The target was a bacterial protein containing a DUF2203 domain. Its site combined a helical face, bearing both hydrophobic and charged side chains, with neighboring strands and a glycine-rich loop. The binder was a nanobody.

Target sequence: MSKKRFTLTEARSLLPEVRRITAEASRTVDALVREIQSVSEDDSRRKALDREYAREVRTWAETIVALGCEVKGVFLVDFDNGQGYYCWKWPETDVDHFHGYEEGFGGRLRIN

Starting nanobody: EVQLVESGGGLVQAGGSLRLSCVASGIISEFRQMAWYRQPPGNERDWVATILVEFVMYADSVKGRFTVSRDNAKNTLYLQMNSLEPEDTATYYCWDYDSEIWGQGTLVTVSS

The two are predicted to dock like this:
Amino acid sequence: MSKKRFTLTEARSLLPEVRRITAEASRTVDALVREIQSVSEDDSRRKALDREYAREVRTWAETIVALGCEVKGVFLVDFDNGQGYYCWKWPETDVDHFHGYEEGFGGRLRIN
Amino acid sequence: EVQLVESGGGLVQAGGSLRLSCVASGIISEFRQMAWYRQPPGNERDWVATILVEFVMYADSVKGRFTVSRDNAKNTLYLQMNSLEPEDTATYYCWDYDSEIWGQGTLVTVSS
């Protein structure tokens, strides 16, 4: 797929769809985490639950990438703008942060 | 409050290996999203890898050479670095996504 570049307005316009997809995935992931927490690490069900968790996160990431975004962490979404990334973390309600191509999510700064 | 302490850095020849540790004070659940970053001398901090439960994402520059793992009993996150190159020379940091707390870093120097 061709790589998309976003203005801030375009990223903010896509965010409702990104948030909807992520909200749906987060509900499934949260339920899986609760189920995983209810069993010991030695429980025979634990490996299957871990695989299901990984599958759900992978499916979410692939769906987000199909919109032209980049994924650098679970429920963390980057919008390439040609100079770096506008970035968003679930459950933030708007795109309000930016980081350079090399700085990663941990180095992000508030836009305003 | 989480505190993170990295260790295991040092001087190693190109092609060598090192294992870094990040020990958390306080309880770090396997369900916290954590990351490794690195800062080459004179440069900005770069993302290396992210872990949540058993799901791990890697920067392209380290895929196949670096492996992240977690020992929940010791509240410790590991970074196994193999086939080290001079370009891997950096201070390595662990980072907790929820609290946005950084460790103090551990220096890795890879000699040619």

Residues are numbered sequentially along each chain, not by an antibody scheme. All structures and effects on binding came from computation, and none was measured. Each step altered the best design so far, called the template, and was judged against it. Swapped residues always belong to the binder, and the residues they touched to the target.

We begin in CDR2 with T50V, where threonine made a hydrogen bond to the backbone of target Lys72. Predicted affinity was lower, and the complex could not be modelled reliably. Valine is similar in shape but has no hydroxyl, so that bond probably mattered.

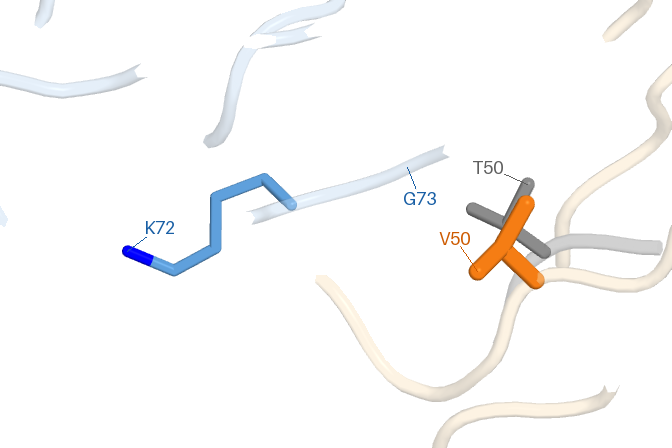
T50V beside target Lys72 and Gly73, with the old side chain gray, the new one orange and target residues blue. In every panel, a dashed line is a polar contact in that particular model; the text counts only contacts that most of the models share.

The next step paired L52H with V53R in CDR2. Both old residues touched target Tyr53, and the leucine also reached Val74. The score was essentially unchanged, and the template stayed. Histidine added a hydrogen bond to Tyr53, while arginine formed a salt bridge with target Asp50 but sat near the positive Arg46. Attraction and repulsion may have cancelled.

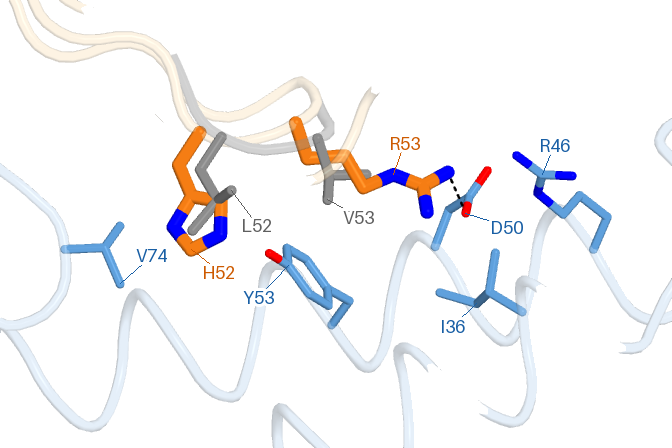
L52H and V53R with target Ile36, Arg46, Asp50, Tyr53 and Val74.

In CDR1, Q33W replaced a glutamine that lay against target Val74 and hydrogen-bonded to its backbone. The swap was predicted to diminish binding, and no dependable docking emerged. A bulky indole presumably could not reproduce that close polar fit.

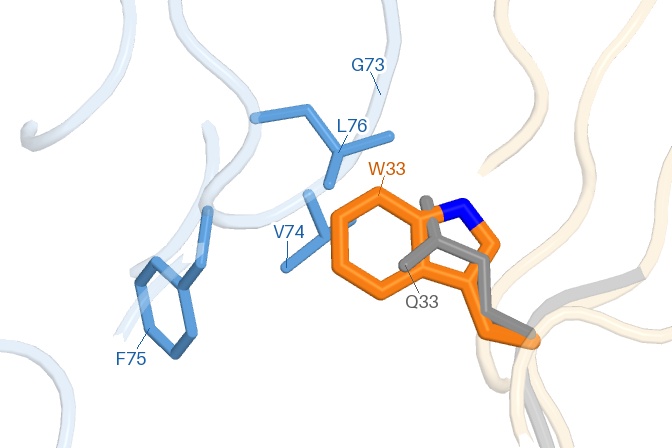
Q33W laid onto the earlier pose, near target Gly73, Val74, Phe75 and Leu76.

Over in CDR3 came Y97L. The tyrosine touched target Leu76 and made a backbone hydrogen bond with Lys89. This variant was superior by the score and became the template. Leucine kept the Leu76 contact without the hydrogen bond, and binder Glu44 moved away from the like-charged target Glu103. A smaller hydrophobic group may have let the surfaces settle more comfortably.

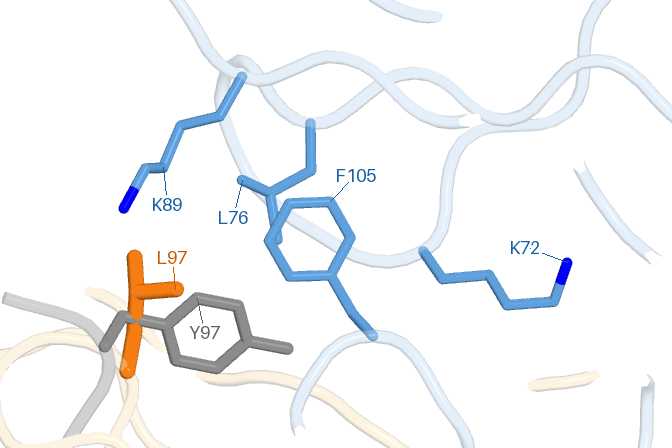
Y97L with target Lys72, Leu76, Lys89 and Phe105.

F55W enlarged a CDR2 ring that rested on target Tyr53, Ala54, Val57 and Arg58. The result was a large predicted loss, with no trustworthy model of the complex. There may have been too little room along this helix for a double ring.

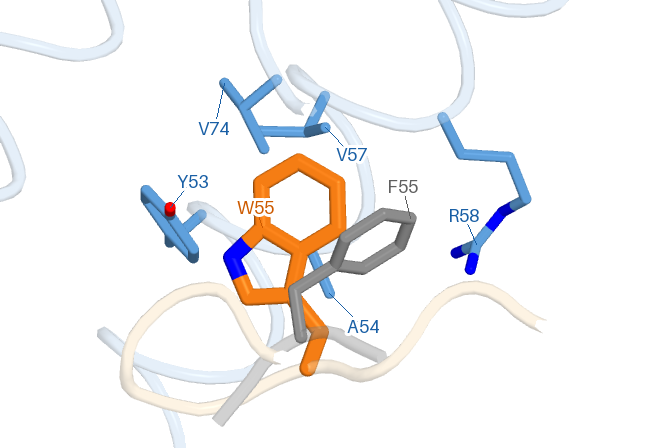
F55W laid onto the earlier pose, against target Tyr53, Ala54, Val57, Arg58 and Val74.

F31R changed the CDR1 phenylalanine that covered target Val33, Ile36 and Gln37. Predicted affinity was far lower, and the binder's placement became uncertain. A flexible, charged side chain was likely a poor match for this largely hydrophobic patch.

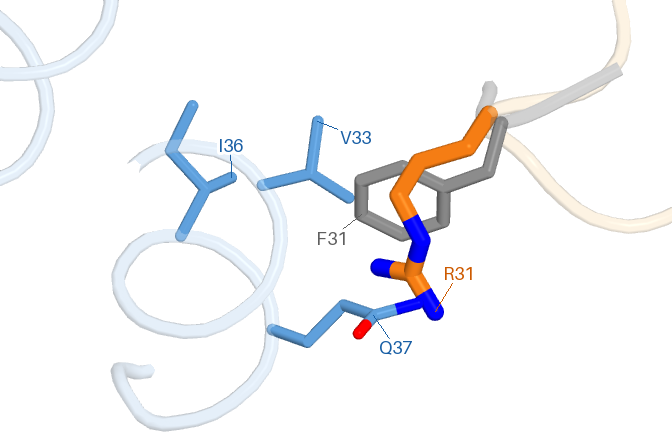
F31R laid onto the earlier pose, by target Val33, Ile36 and Gln37.

With L52Y we return to the leucine touching target Tyr53 and Val74. This swap was predicted to boost binding and was carried forward. The tyrosine kept Val74 and made a backbone hydrogen bond with Tyr53. Binder Glu54 also gained a salt bridge to target Arg46, and binder Asn72 a hydrogen bond to target Glu41, so the benefit may have come partly from reseating the neighbors.

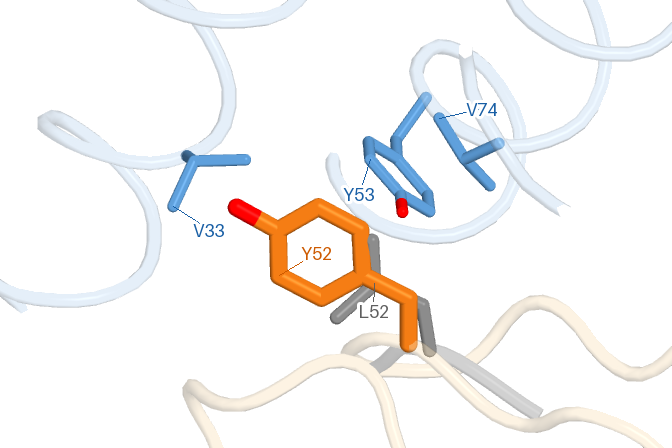
L52Y with target Val33, Tyr53 and Val74.

E30A took a CDR1 glutamate that formed a salt bridge with target Arg46 while lying near the like-charged Glu41. The variant was inferior by the score. Alanine made no lasting contact, suggesting that the bridge was worth more than the repulsion cost.

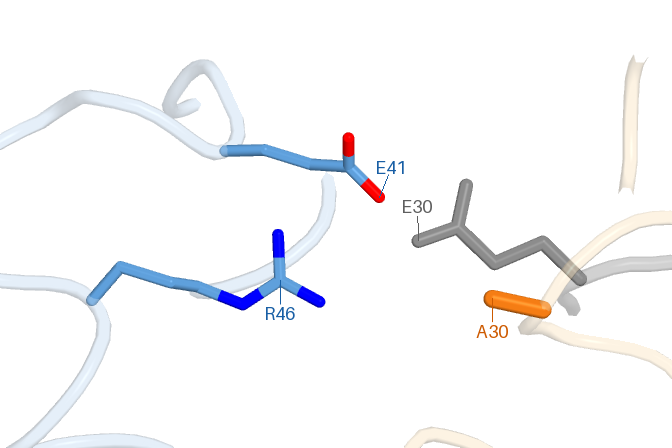
E30A near target Glu41 and Arg46.

Next was V53Y, at a valine nestled against target Ile36 and Tyr53. It brought a large predicted loss. The tyrosine kept those contacts and added hydrogen bonds to Arg46 and Asp50, but binder Glu54 and Asn72 lost their polar links. Perhaps the rigid ring displaced its neighbors in a way the flexible arginine, tolerated earlier alongside His52, had not.

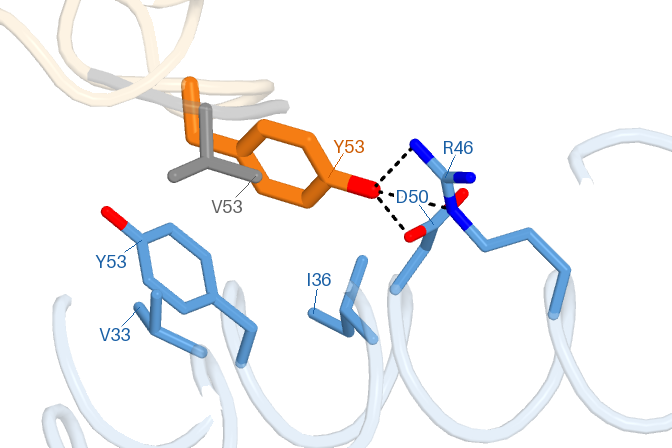
V53Y among target Val33, Ile36, Arg46, Asp50 and Tyr53.

F55Q put an amide in place of the ring lying on target Tyr53, Ala54 and Val57. Predicted affinity was much lower. Glutamine found no stable partner, the binder shifted, and its Trp47 and Thr50 lost their hold on target Lys72. The ring had probably helped anchor the whole arrangement.

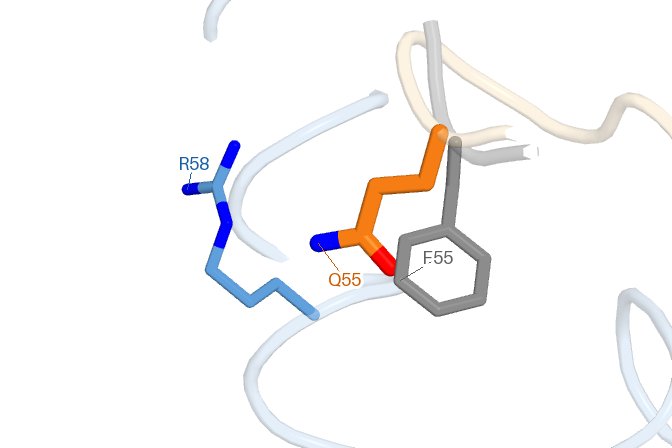
F55Q near target Arg58, with the old binder laid onto the new pose.

Q33F revisited the glutamine that touched target Gly73 and Val74 and bonded to the latter's backbone. It was predicted to diminish binding sharply, and the model settled on no credible complex. As with tryptophan, added bulk and loss of the amide were the likely causes.

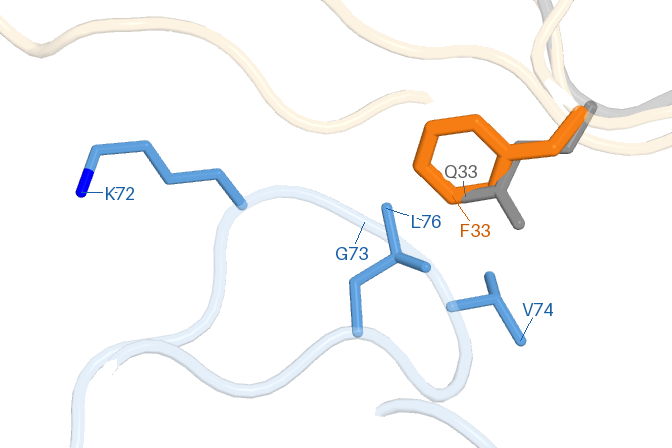
Q33F laid onto the earlier pose, beside target Lys72, Gly73, Val74 and Leu76.

Then came Y52W, at the tyrosine engaging target Tyr53 and Val74. It proved far inferior by the score. Tryptophan reached target Val57, Val71, Gly73 and Val74, but the Tyr53 bond disappeared, as did the link from binder Asn72 to target Glu41. The larger ring apparently gained contacts at the expense of the surrounding fit.

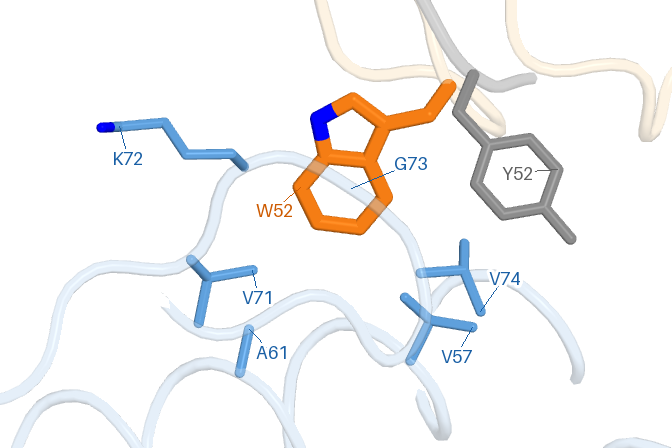
Y52W with target Val57, Ala61 and Val71 through Val74, the old binder laid onto the new pose.

E30T again altered the glutamate that paired with target Arg46 near Glu41. The predicted loss was large. Threonine held no persistent contact, and binder Glu54 also lost its bridge to Arg46. Both neutral replacements thus pointed to a need for negative charge here.

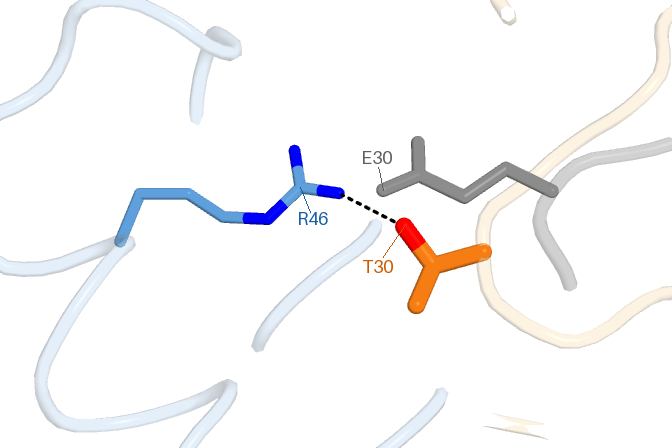
E30T near target Arg46, with the old binder laid onto the new pose.

F31W replaced a phenylalanine that, in this template, touched target Gln37. Predicted affinity was markedly lower. Tryptophan spread across Val33, Ile36 and Gln37, yet binder Asn72 let go of target Glu41. Hydrophobicity alone seemed insufficient, and ring size probably mattered too.

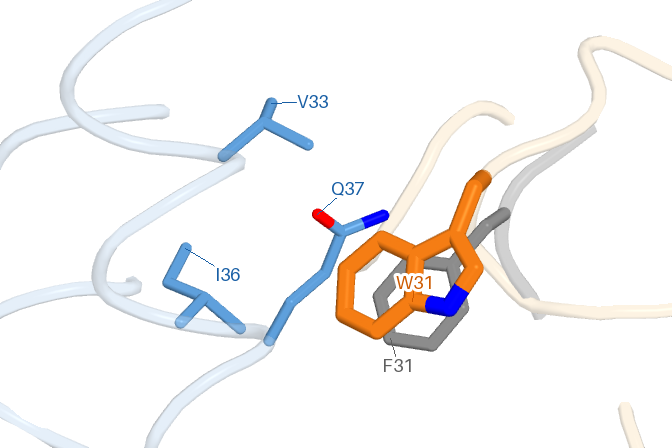
F31W against target Val33, Ile36 and Gln37.

In CDR2, E54A shortened a glutamate that bridged to target Arg46 but also pressed against the negative Asp50. It gave a predicted gain and became the template. Alanine still touched Asp50, now without repulsion. The bridge was perhaps dispensable because binder Glu30 already served Arg46.

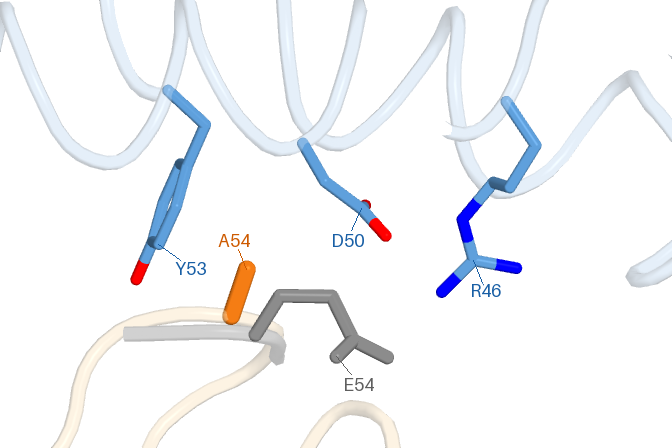
E54A with target Arg46, Asp50 and Tyr53.

The following step combined F55Y and M57V in CDR2. The phenylalanine lay on target Tyr53, Ala54 and Val57, and the methionine on Val71 and Lys72. Together they were predicted to boost binding, and both were kept. The tyrosine touched target Val57 and Val74, the valine retained Lys72, and binder Tyr37 gained a hydrogen bond to the backbone of target Glu103. The shorter side chain may have made room for the ring, though neither swap could be credited alone.

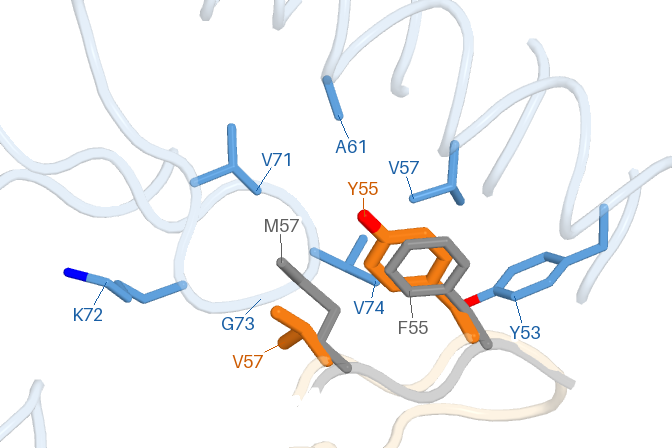
F55Y and M57V with target Tyr53, Val57, Ala61 and Val71 through Val74.

E100P changed a CDR3 glutamate that had no consistent contact in the template. The variant was far inferior by the score. Proline only grazed target Gly106, while binder Tyr37 lost its hydrogen bonds to the backbone of target Glu103 and Gly106. Proline's constrained backbone may have distorted CDR3 and disturbed the nearby framework contacts.

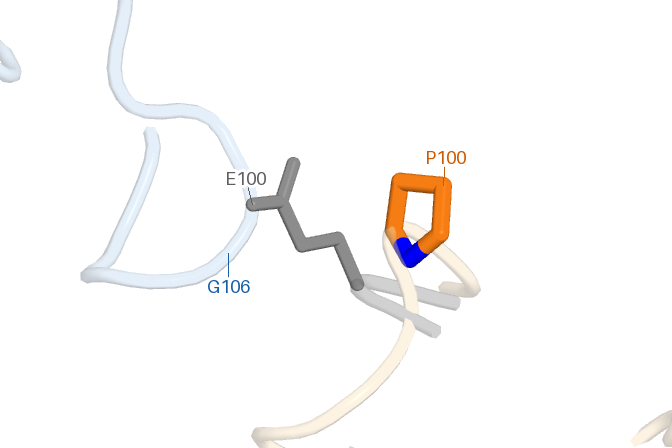
E100P near target Gly106, with the old binder laid onto the new pose.

Y55I came together with W95L. The tyrosine touched target Val57 and Val74, and the CDR3 tryptophan lay on Phe105 and Gly106. Predicted affinity was far lower. Isoleucine met target Tyr53, Ala54 and Val57, but leucine merely brushed Gly106, and binder contacts with target Glu102 and Glu103 were lost. Losing either aromatic could have been responsible.

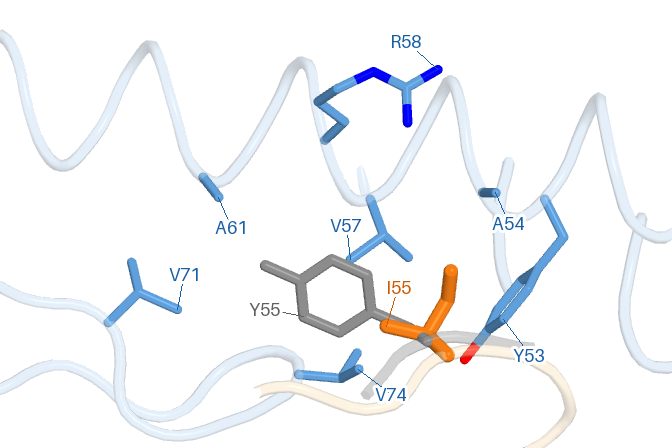
Y55I with target Tyr53, Ala54, Val57, Arg58, Ala61, Val71 and Val74.

Y55L altered that same tyrosine, on target Val57 and Val74, by itself. The outcome was a large predicted loss. Leucine made only glancing contact with target Arg58, and binder Phe31, Gln33 and Tyr37 gave up contacts too. Taken with the other swaps here, this suggested a preference for a single aromatic ring.

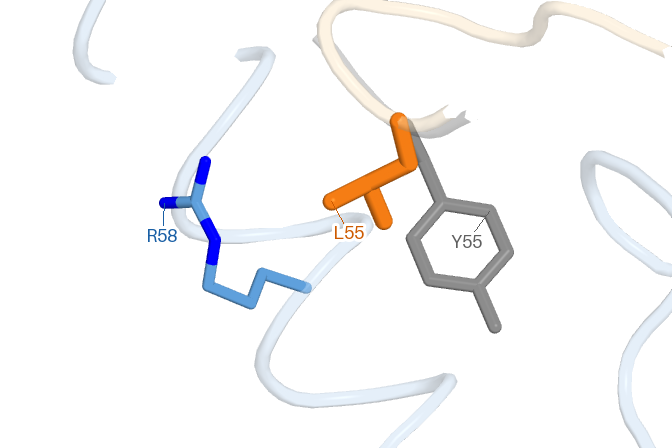
Y55L near target Arg58, with the old binder laid onto the new pose.

The best design overall carried L52Y, E54A, F55Y, M57V and Y97L. It was far superior to the start by the score, and its interface was predicted with confidence.

Final sequence: EVQLVESGGGLVQAGGSLRLSCVASGIISEFRQMAWYRQPPGNERDWVATIYVAYVVYADSVKGRFTVSRDNAKNTLYLQMNSLEPEDTATYYCWDLDSEIWGQGTLVTVSS

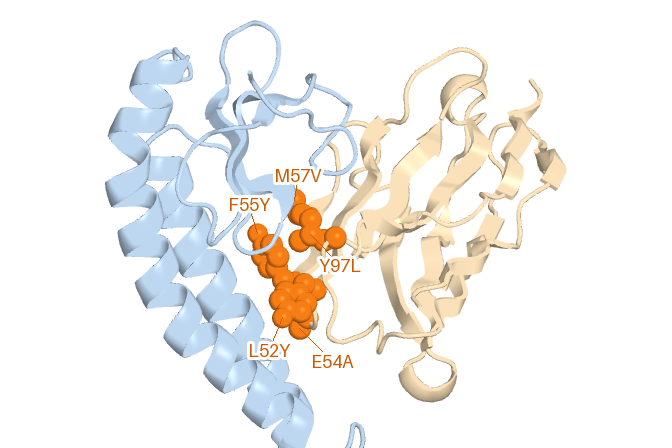
The final complex, with the target pale blue, the binder pale orange and side chains differing from the start as orange spheres.

So what did this target want? On its helical face, the predictions favored single aromatic rings: binder Phe31 over target Val33, Ile36 and Gln37, binder Tyr52 by target Tyr53 and Val74, and phenylalanine or tyrosine at binder position 55 against target Val57. They favored an acid at binder position 30 for target Arg46, and a small neutral residue at 54 beside target Asp50.

Along the strands, they favored binder Gln33 and Thr50 bonding to the backbone of target Val74 and Lys72, with a compact leucine at 97 against target Leu76. Binder Tyr37 and Trp95 held the glycine-rich loop, although neither was tested alone. The swaps to avoid, by these predictions, were tryptophan at binder positions 31, 33, 52 or 55, tyrosine at 53, proline at 100, and those that removed the Arg46 salt bridge from position 30 or the backbone bonds from 33 and 50.